# Reading the interface between a minibinder and CnrH

The target is the RNA polymerase sigma factor CnrH: MEHIGTTDAELLTRLADGDQQALALIFDRHAAAVTRYAWALAPTRMDVEEVVQDTFLTAWRKASTITIAQTSMLPWLLVTCRYLAFNANRKQARNRADTLTESDRAHRAGLGGGTERADQAREELRWVMDEIERLEPVDRQICELCLVEGRPYQEVADALGLSVGAVKQRVSRNRARLRKAVTVDEN

The starting binder has 87 residues: GPMTRAEIKAKYIKRFKALLKDLDKDFAALFKEYQRRLKEAGDGASGEEIREITQDYEDDVDDDLDDFQMDFFLALLLRAYLLSLAQ

Modelled complex:
């Protein structure tokens, strides 16, 4: 991280003065988060790359008018990303019914097409379910209801006699554990 | 009875939309809390205090994205599994 003390507000001032290095530093700080959000929003991989580039180019173009005081630029970047992705989705919706293509979804998840990829997905799901079965009973129930079945946290909290906060904490810890297990399998 | 391919696809389109809606809701809440903490710290806050509050916000955004990606990944796996069983 270059210049730990350099704020986004300082970088934005430099950007407004035409300093391309400031744009690169803002990009280095925030591109990962913006890109991950764009994947949630955009219909294709090419649209993701375009939306991310357009987000930072919009920051460049509007640098003199952006007001963030001493705050992070990330909220502004996320709002801008959503707006640009909405425009891309509207254009794509006129051309296609779905927001994401099957190949883009499979690429993000590491899944390919064909029978071999379906078998791989089944084995990965079995591995995840096996990890869930090894958890303490309350954590197993939370993972099954929240992560596998996708039930709202309030509904699960009511069913298990827990606070919503307790459910959220346990889900967060178990997500981290499961992510680690899946990553090891993929290697 | 067992789900058809069309029913599976419709279920998971709904699930993916719900995940995105929850992410957007969480981002709005994180920003509101970030603004509240900055206001509470006030004009006299040190640069270090502001950097800490800012880093906490950015870390929370990353955590929400991690959660979304895990939930999305599991939904894709379950969808692929159910489609492999459907006729």
């Amino acid at each position: 991280m270059e210049h730990i003390g350099t704020t986004d507000a300082e970088l934005l001032t430099r950007l407004a003065d035409g300093d391309q290095q400031a744009l690169a530093l803002i990009f280095d700080r925030h591109a990962a988060a913006v890109t991950r959000y764009a994947w949630a929003l955009a219909p294709t991989r090419m649209d993701v790359e375009e939306v991310v580039q357009d987000t930072f180019l919009t920051a460049w173009r509007k640098a003199s008018t952006i007001t963030i005081a001493q705050t992070s630029m990330l909220p502004w970047l996320l709002v801008t990303c959503r707006y640009l992705a909405f425009n891309a989705n509207r254009k794509q919706a006129r051309n296609r019914a779905d927001t994401l293509t099957e190949s883009d979804r499979a690429h993000r998840a590491g899944l390919g097409g064909g029978t071999e990829r379906a078998d791989q997905a089944r084995e990965e799901l079995r591995w995840v379910m096996d990890e869930i079965e090894r958890l303490e009973p309350v954590d197993r129930q939370i993972c099954e209801l929240c992560l596998v079945e996708g039930r709202p946290y309030q509904e699960v909290a009511d069913a298990l006699g827990l606070s919503v906060g307790a459910v959220k904490q346990r889900v967060s810890r178990n997500r981290a554990r499961l992510r680690k297990a899946v990553t090891v399998d993929e290697n | 009875g067992p789900m058809t391919r069309a029913e599976i696809k419709a279920k998971y389109i709904k699930r993916f939309k719900a995940l995105l809606k929850d992410l957007d809701k969480d981002f709005a809440a994180l920003f509101k809390e970030y603004q509240r903490r900055l206001k509470e710290a006030g004009d006299g806050a040190s640069g270090e205090e502001i950097r800490e509050i800012t880093q906490d916000y950015e870390d929370d955004v990353d955590d929400d994205l991690d959660d979304f990606q895990m939930d999305f990944f599991l939904a894709l796996l379950l969808r692929a599994y159910l489609l492999s069983l459907a006729q």

Two binder helices meet the target. Both lie against a largely nonpolar surface around target Tyr37, Pro75 and Leu78, with Arg36 at its edge. The second helix continues past target Arg175 and Arg179 toward Leu125 and Leu147.

All structures here are computed, and effects on binding are inferred from those models rather than measured. Each mutant is built on the template, the best binder so far. Mutations are always in the binder, and target residues are marked as such.

## The arginines and the nonpolar surface

What happens with lysine in place of Asp66? The mutant ranks far worse. Asp66, on the second helix, forms a salt bridge with target Arg36, and lysine reverses its charge. Losing that attraction is a plausible cause, although the mutant has no reliable modelled pose to inspect.

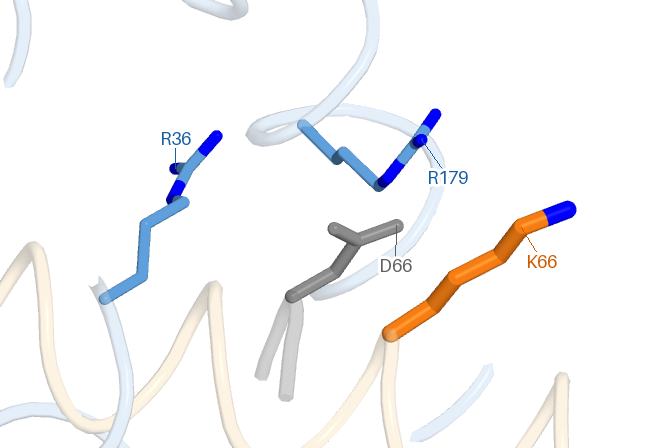
Lysine in place of Asp66, with the old side chain gray, the new one orange, and target Arg36 and Arg179 blue. Here and below, any dashes link polar atoms that lie close in one sampled model; a bond that most other predictions lack is treated as absent in the text.

How does the first helix take isoleucine in place of Phe16, methionine in place of Leu20 and glutamate in place of Phe27? The predicted loss is large, and the binder cannot be placed with confidence. In the template, Phe16 grazes target Arg105, Leu20 rests on target Ala40 and Leu41, and Phe27 lies against target Tyr37 and Leu78. Burying a charge at position 27 could be costly, but the three effects cannot be separated.

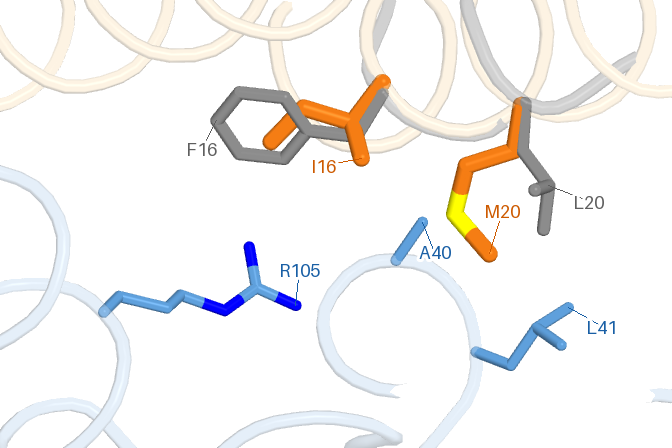
Methionine in place of Leu20 and isoleucine in place of Phe16, laid onto the template's pose near target Ala40, Leu41 and Arg105.

What about phenylalanine in place of both Tyr57 and Met70? This mutant ranks better and becomes the template. Both second-helix positions keep their partners: target Leu74 and Pro75 for 57, and target Arg175, Leu178 and Arg179 for 70. A rigid ring may fit the leucine and the arginines' carbon stems better than flexible methionine does, though this pair alone cannot assign credit.

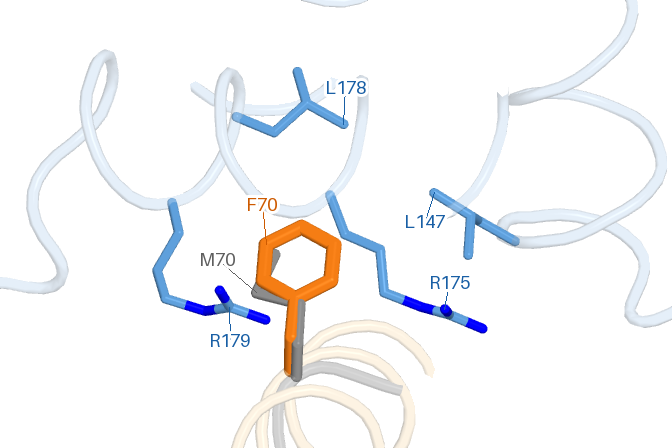
Phenylalanine in place of Met70, with target Leu147, Arg175, Leu178 and Arg179.

What does one added hydroxyl do, with tyrosine in place of Phe72? It is predicted to boost binding, and the template takes it on. Phenylalanine leans on target Arg105, whereas tyrosine lies against target Arg108 and hydrogen-bonds to it. Binder Leu76 also picks up contact with target Arg105.

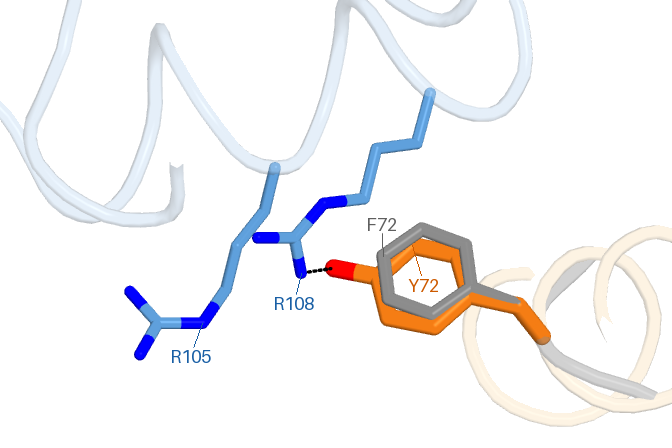
Tyrosine in place of Phe72, beside target Arg105 and Arg108.

Where do we land with isoleucine in place of Phe27, glycine in place of Leu65 and tryptophan in place of Asp67? The mutant ranks far worse and has no dependable pose. It gives up the ring on target Tyr37 and Leu78, the leucine against target Ala33, Arg36 and Tyr37, and salt bridges to target Arg175 and Arg179. Any of these could matter, and glycine may also loosen the helix.

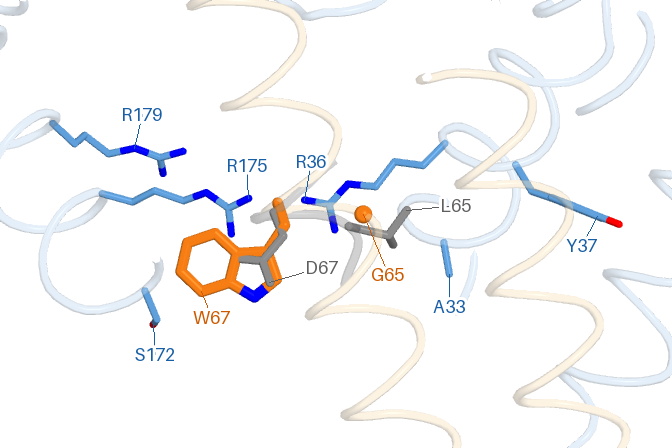
Tryptophan in place of Asp67 and glycine in place of Leu65, with target Arg36, Tyr37, Arg175 and Arg179.

## Around target Arg36

How does lysine in place of Asp66 fare on the present template? It again brings a large predicted loss. Aspartate makes a salt bridge to target Arg36 and a backbone hydrogen bond to target Arg179, while lysine merely rests against the former. The disturbance reaches the first helix, where Asp24 loses its hydrogen bond to target Tyr37.

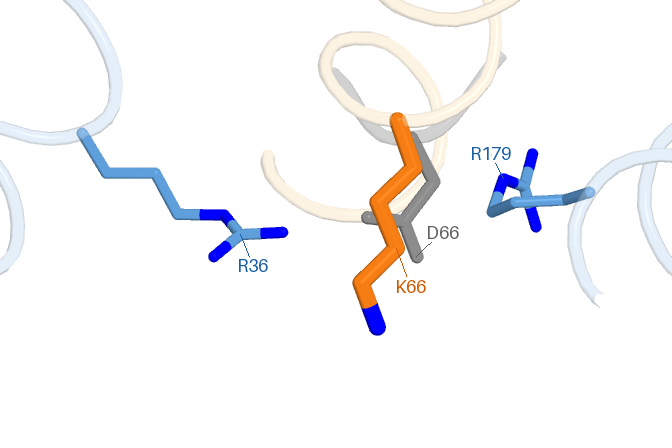
Lysine in place of Asp66, near target Arg36 and Arg179.

And if methionine in place of Leu20 accompanies lysine in place of Asp66? The pair is predicted to diminish binding sharply. Methionine keeps leucine's contact with target Leu41 but not Ala40, and lysine puts its positive charge near target Arg36. Since lysine alone is so costly on this template, methionine's share is unclear.

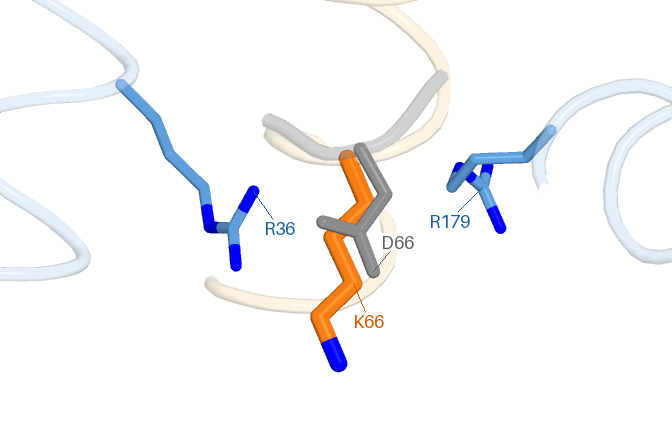
Lysine in place of Asp66 in the double mutant, with target Arg36 and Arg179.

What follows from glutamine in place of Phe31, glutamate in place of Asp62 and alanine in place of Tyr72? The result ranks far worse. In the template, Phe31 covers target Pro75, Leu78 and Val79, Asp62 pairs with target Arg36, and Tyr72 bonds to target Arg108. The binder now shifts and all three replacements scarcely reach the target, even glutamate, which keeps the negative charge.

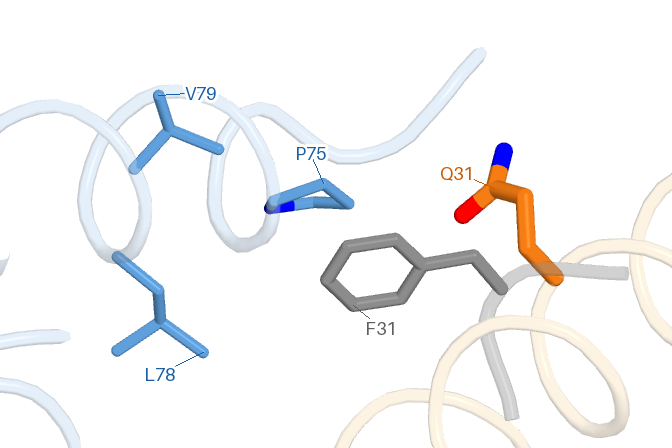
Glutamine in place of Phe31, with target Pro75, Leu78 and Val79.

## Along the second helix and out to the rim

What do we expect from tyrosine in place of both Asp71 and Leu74? A large loss is predicted, with no trustworthy pose. Asp71 forms a salt bridge with target Arg175, and Leu74 nestles against target Val128 and Leu147. The mutations remove a complementary charge and may crowd a leucine-sized space.

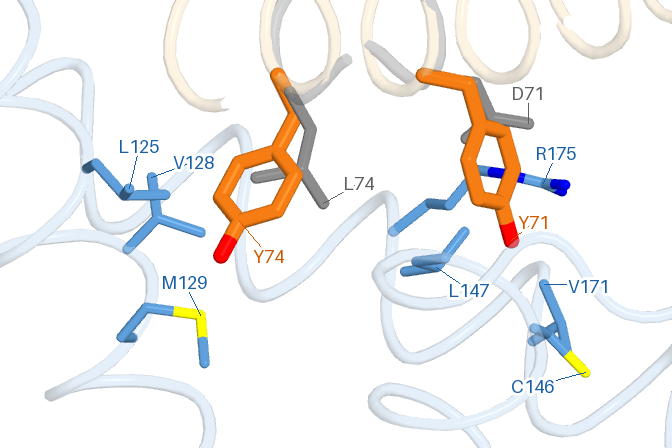
Tyrosine in place of Asp71 and Leu74, laid onto the template's pose near target Val128, Leu147 and Arg175.

How about arginine in place of Leu76? The ranking hardly moves, so the template stays. Leucine's contact with target Arg105 gives way to a like charge near target Arg117, and Tyr72 lets go of target Arg108. That tyrosine's hydrogen bond thus seems dispensable, and may not explain its earlier gain.

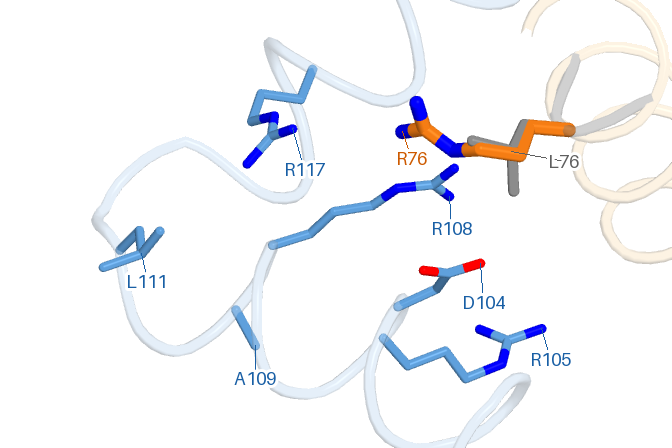
Arginine in place of Leu76, with target Arg105, Arg108 and Arg117.

What if we restore tyrosine in place of Phe57? The mutant ranks about level, and the template keeps phenylalanine. Either ring sits on target Leu74 and Pro75, so the hydroxyl appears unimportant. This points to Phe70 as the likelier source of the gain when the two arrived together.

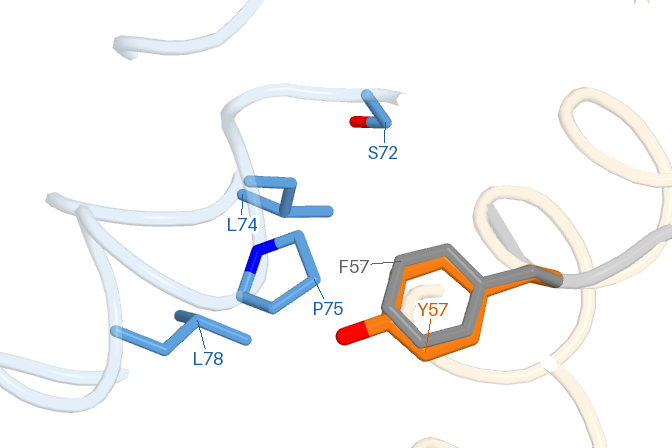
Tyrosine in place of Phe57, with target Ser72, Leu74, Pro75 and Leu78.

What comes of glycine in place of Phe73? Predicted binding is essentially unchanged, and Phe73 stays. The ring only brushes target Ala109, Glu124 and Val128, so although glycine makes no lasting contact, there is probably little to lose.

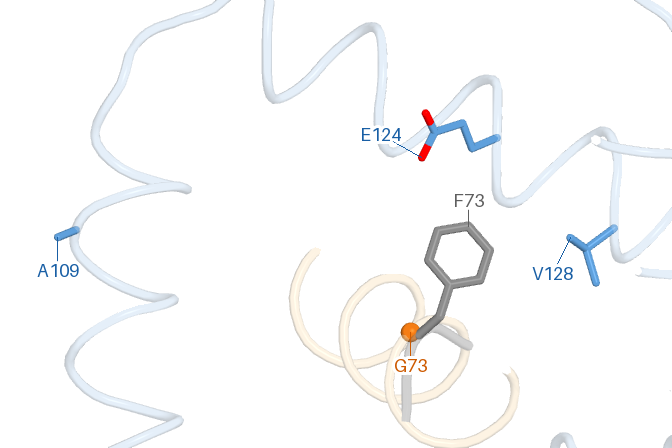
Glycine in place of Phe73, with target Ala109, Glu124 and Val128.

And serine in place of Leu38, late in the first helix? It too ranks about the same and is not carried forward. Leucine skims target Thr71 and serine skims target Gln70, suggesting a rim position that contributes little either way.

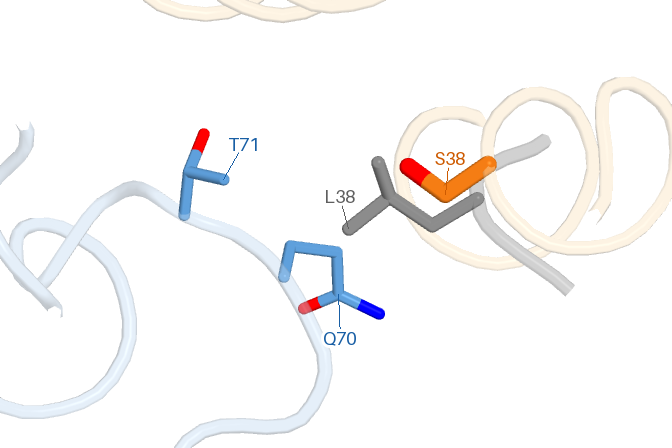
Serine in place of Leu38, beside target Gln70 and Thr71.

## Across the middle of the interface

What happens with lysine in place of Asp66, valine in place of Tyr72 and arginine in place of Leu76? Together they give a predicted gain, and all three enter the template. Positions 72 and 76 leave target Arg108 and Arg105 and converge on target Ala40: valine touches it, and arginine hydrogen-bonds to its backbone. On the first helix, Phe16 now reaches target Leu41.

Lys66 lies against target Arg36 and Arg179, still with a like charge where aspartate had a salt bridge. The new contacts may offset that cost, but valine is never tried alone, so the credit belongs to the combination.

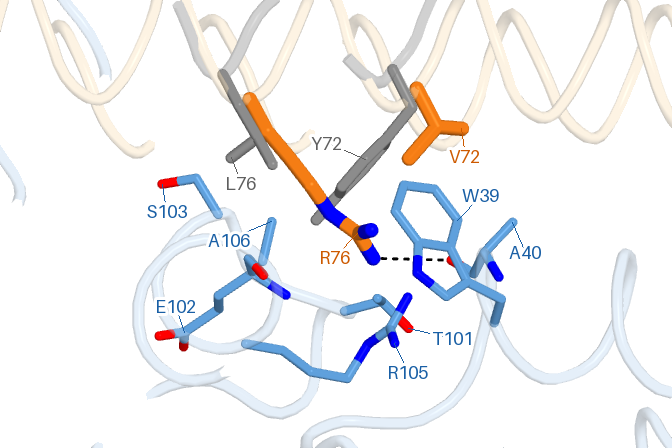
Arginine in place of Leu76 and valine in place of Tyr72, with target Trp39, Ala40 and Arg105.

What about glutamate in place of Arg15, tyrosine in place of Phe57 and leucine in place of Asp67? This mutant ranks worse. Arg15, on the first helix, hydrogen-bonds to the backbone of target Cys146, and Asp67 pairs with target Arg175 and Arg179. Neither replacement holds a steady contact, and the pose shifts. Position 57 stays on target Ser72 and Pro75, so the lost polar links are the likelier cause.

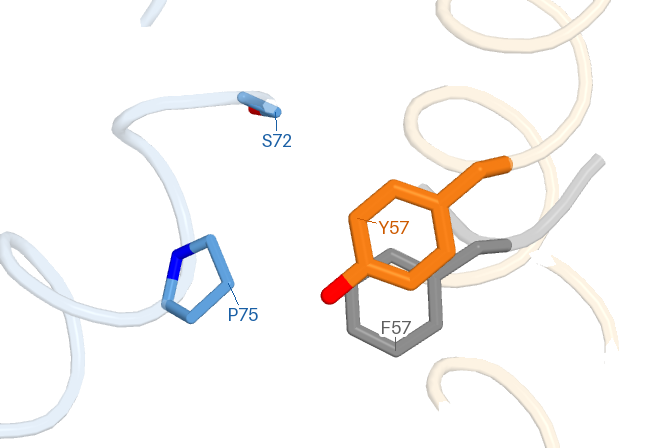
Tyrosine in place of Phe57, beside target Ser72 and Pro75.

## The whole interface

The best design carries Phe57, Lys66, Phe70, Val72 and Arg76, has a confidently predicted interface, and ranks far better than the start: GPMTRAEIKAKYIKRFKALLKDLDKDFAALFKEYQRRLKEAGDGASGEEIREITQDFEDDVDDDLKDFQFDVFLARLLRAYLLSLAQ

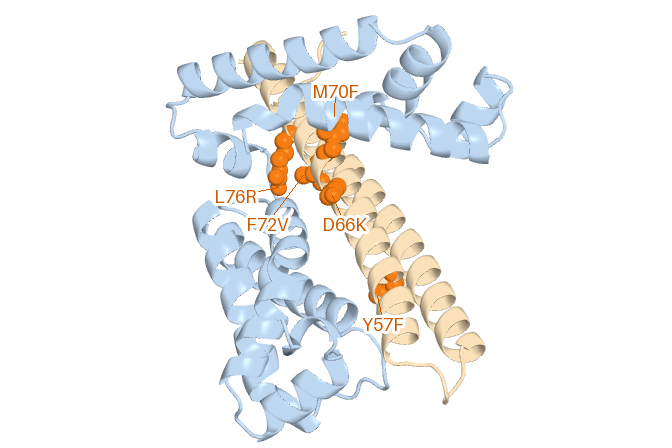
The final complex, with the target pale blue, the binder pale orange and side chains that differ from the start as orange spheres.

So what does CnrH want from a binder? The predictions favor nonpolar side chains at binder positions 27, 31 and 65, covering target Tyr37, Pro75 and Leu78, and leucine at 74 against target Leu147. Around target Arg175, they favor aspartates at binder positions 67 and 71 with phenylalanine at 70, while Arg15 reaches the backbone of target Cys146. Most of these preferences are inferred from grouped mutations. Binder positions 38 and 73 look tolerant, and 57 accepts either ring.

The predictions argue against making the central nonpolar residues polar or tiny, and against trading the acids that face target arginines for bulky neutral groups. At binder position 66 they favor aspartate, with lysine faring well only alongside Val72 and Arg76, so those three are best treated as a set.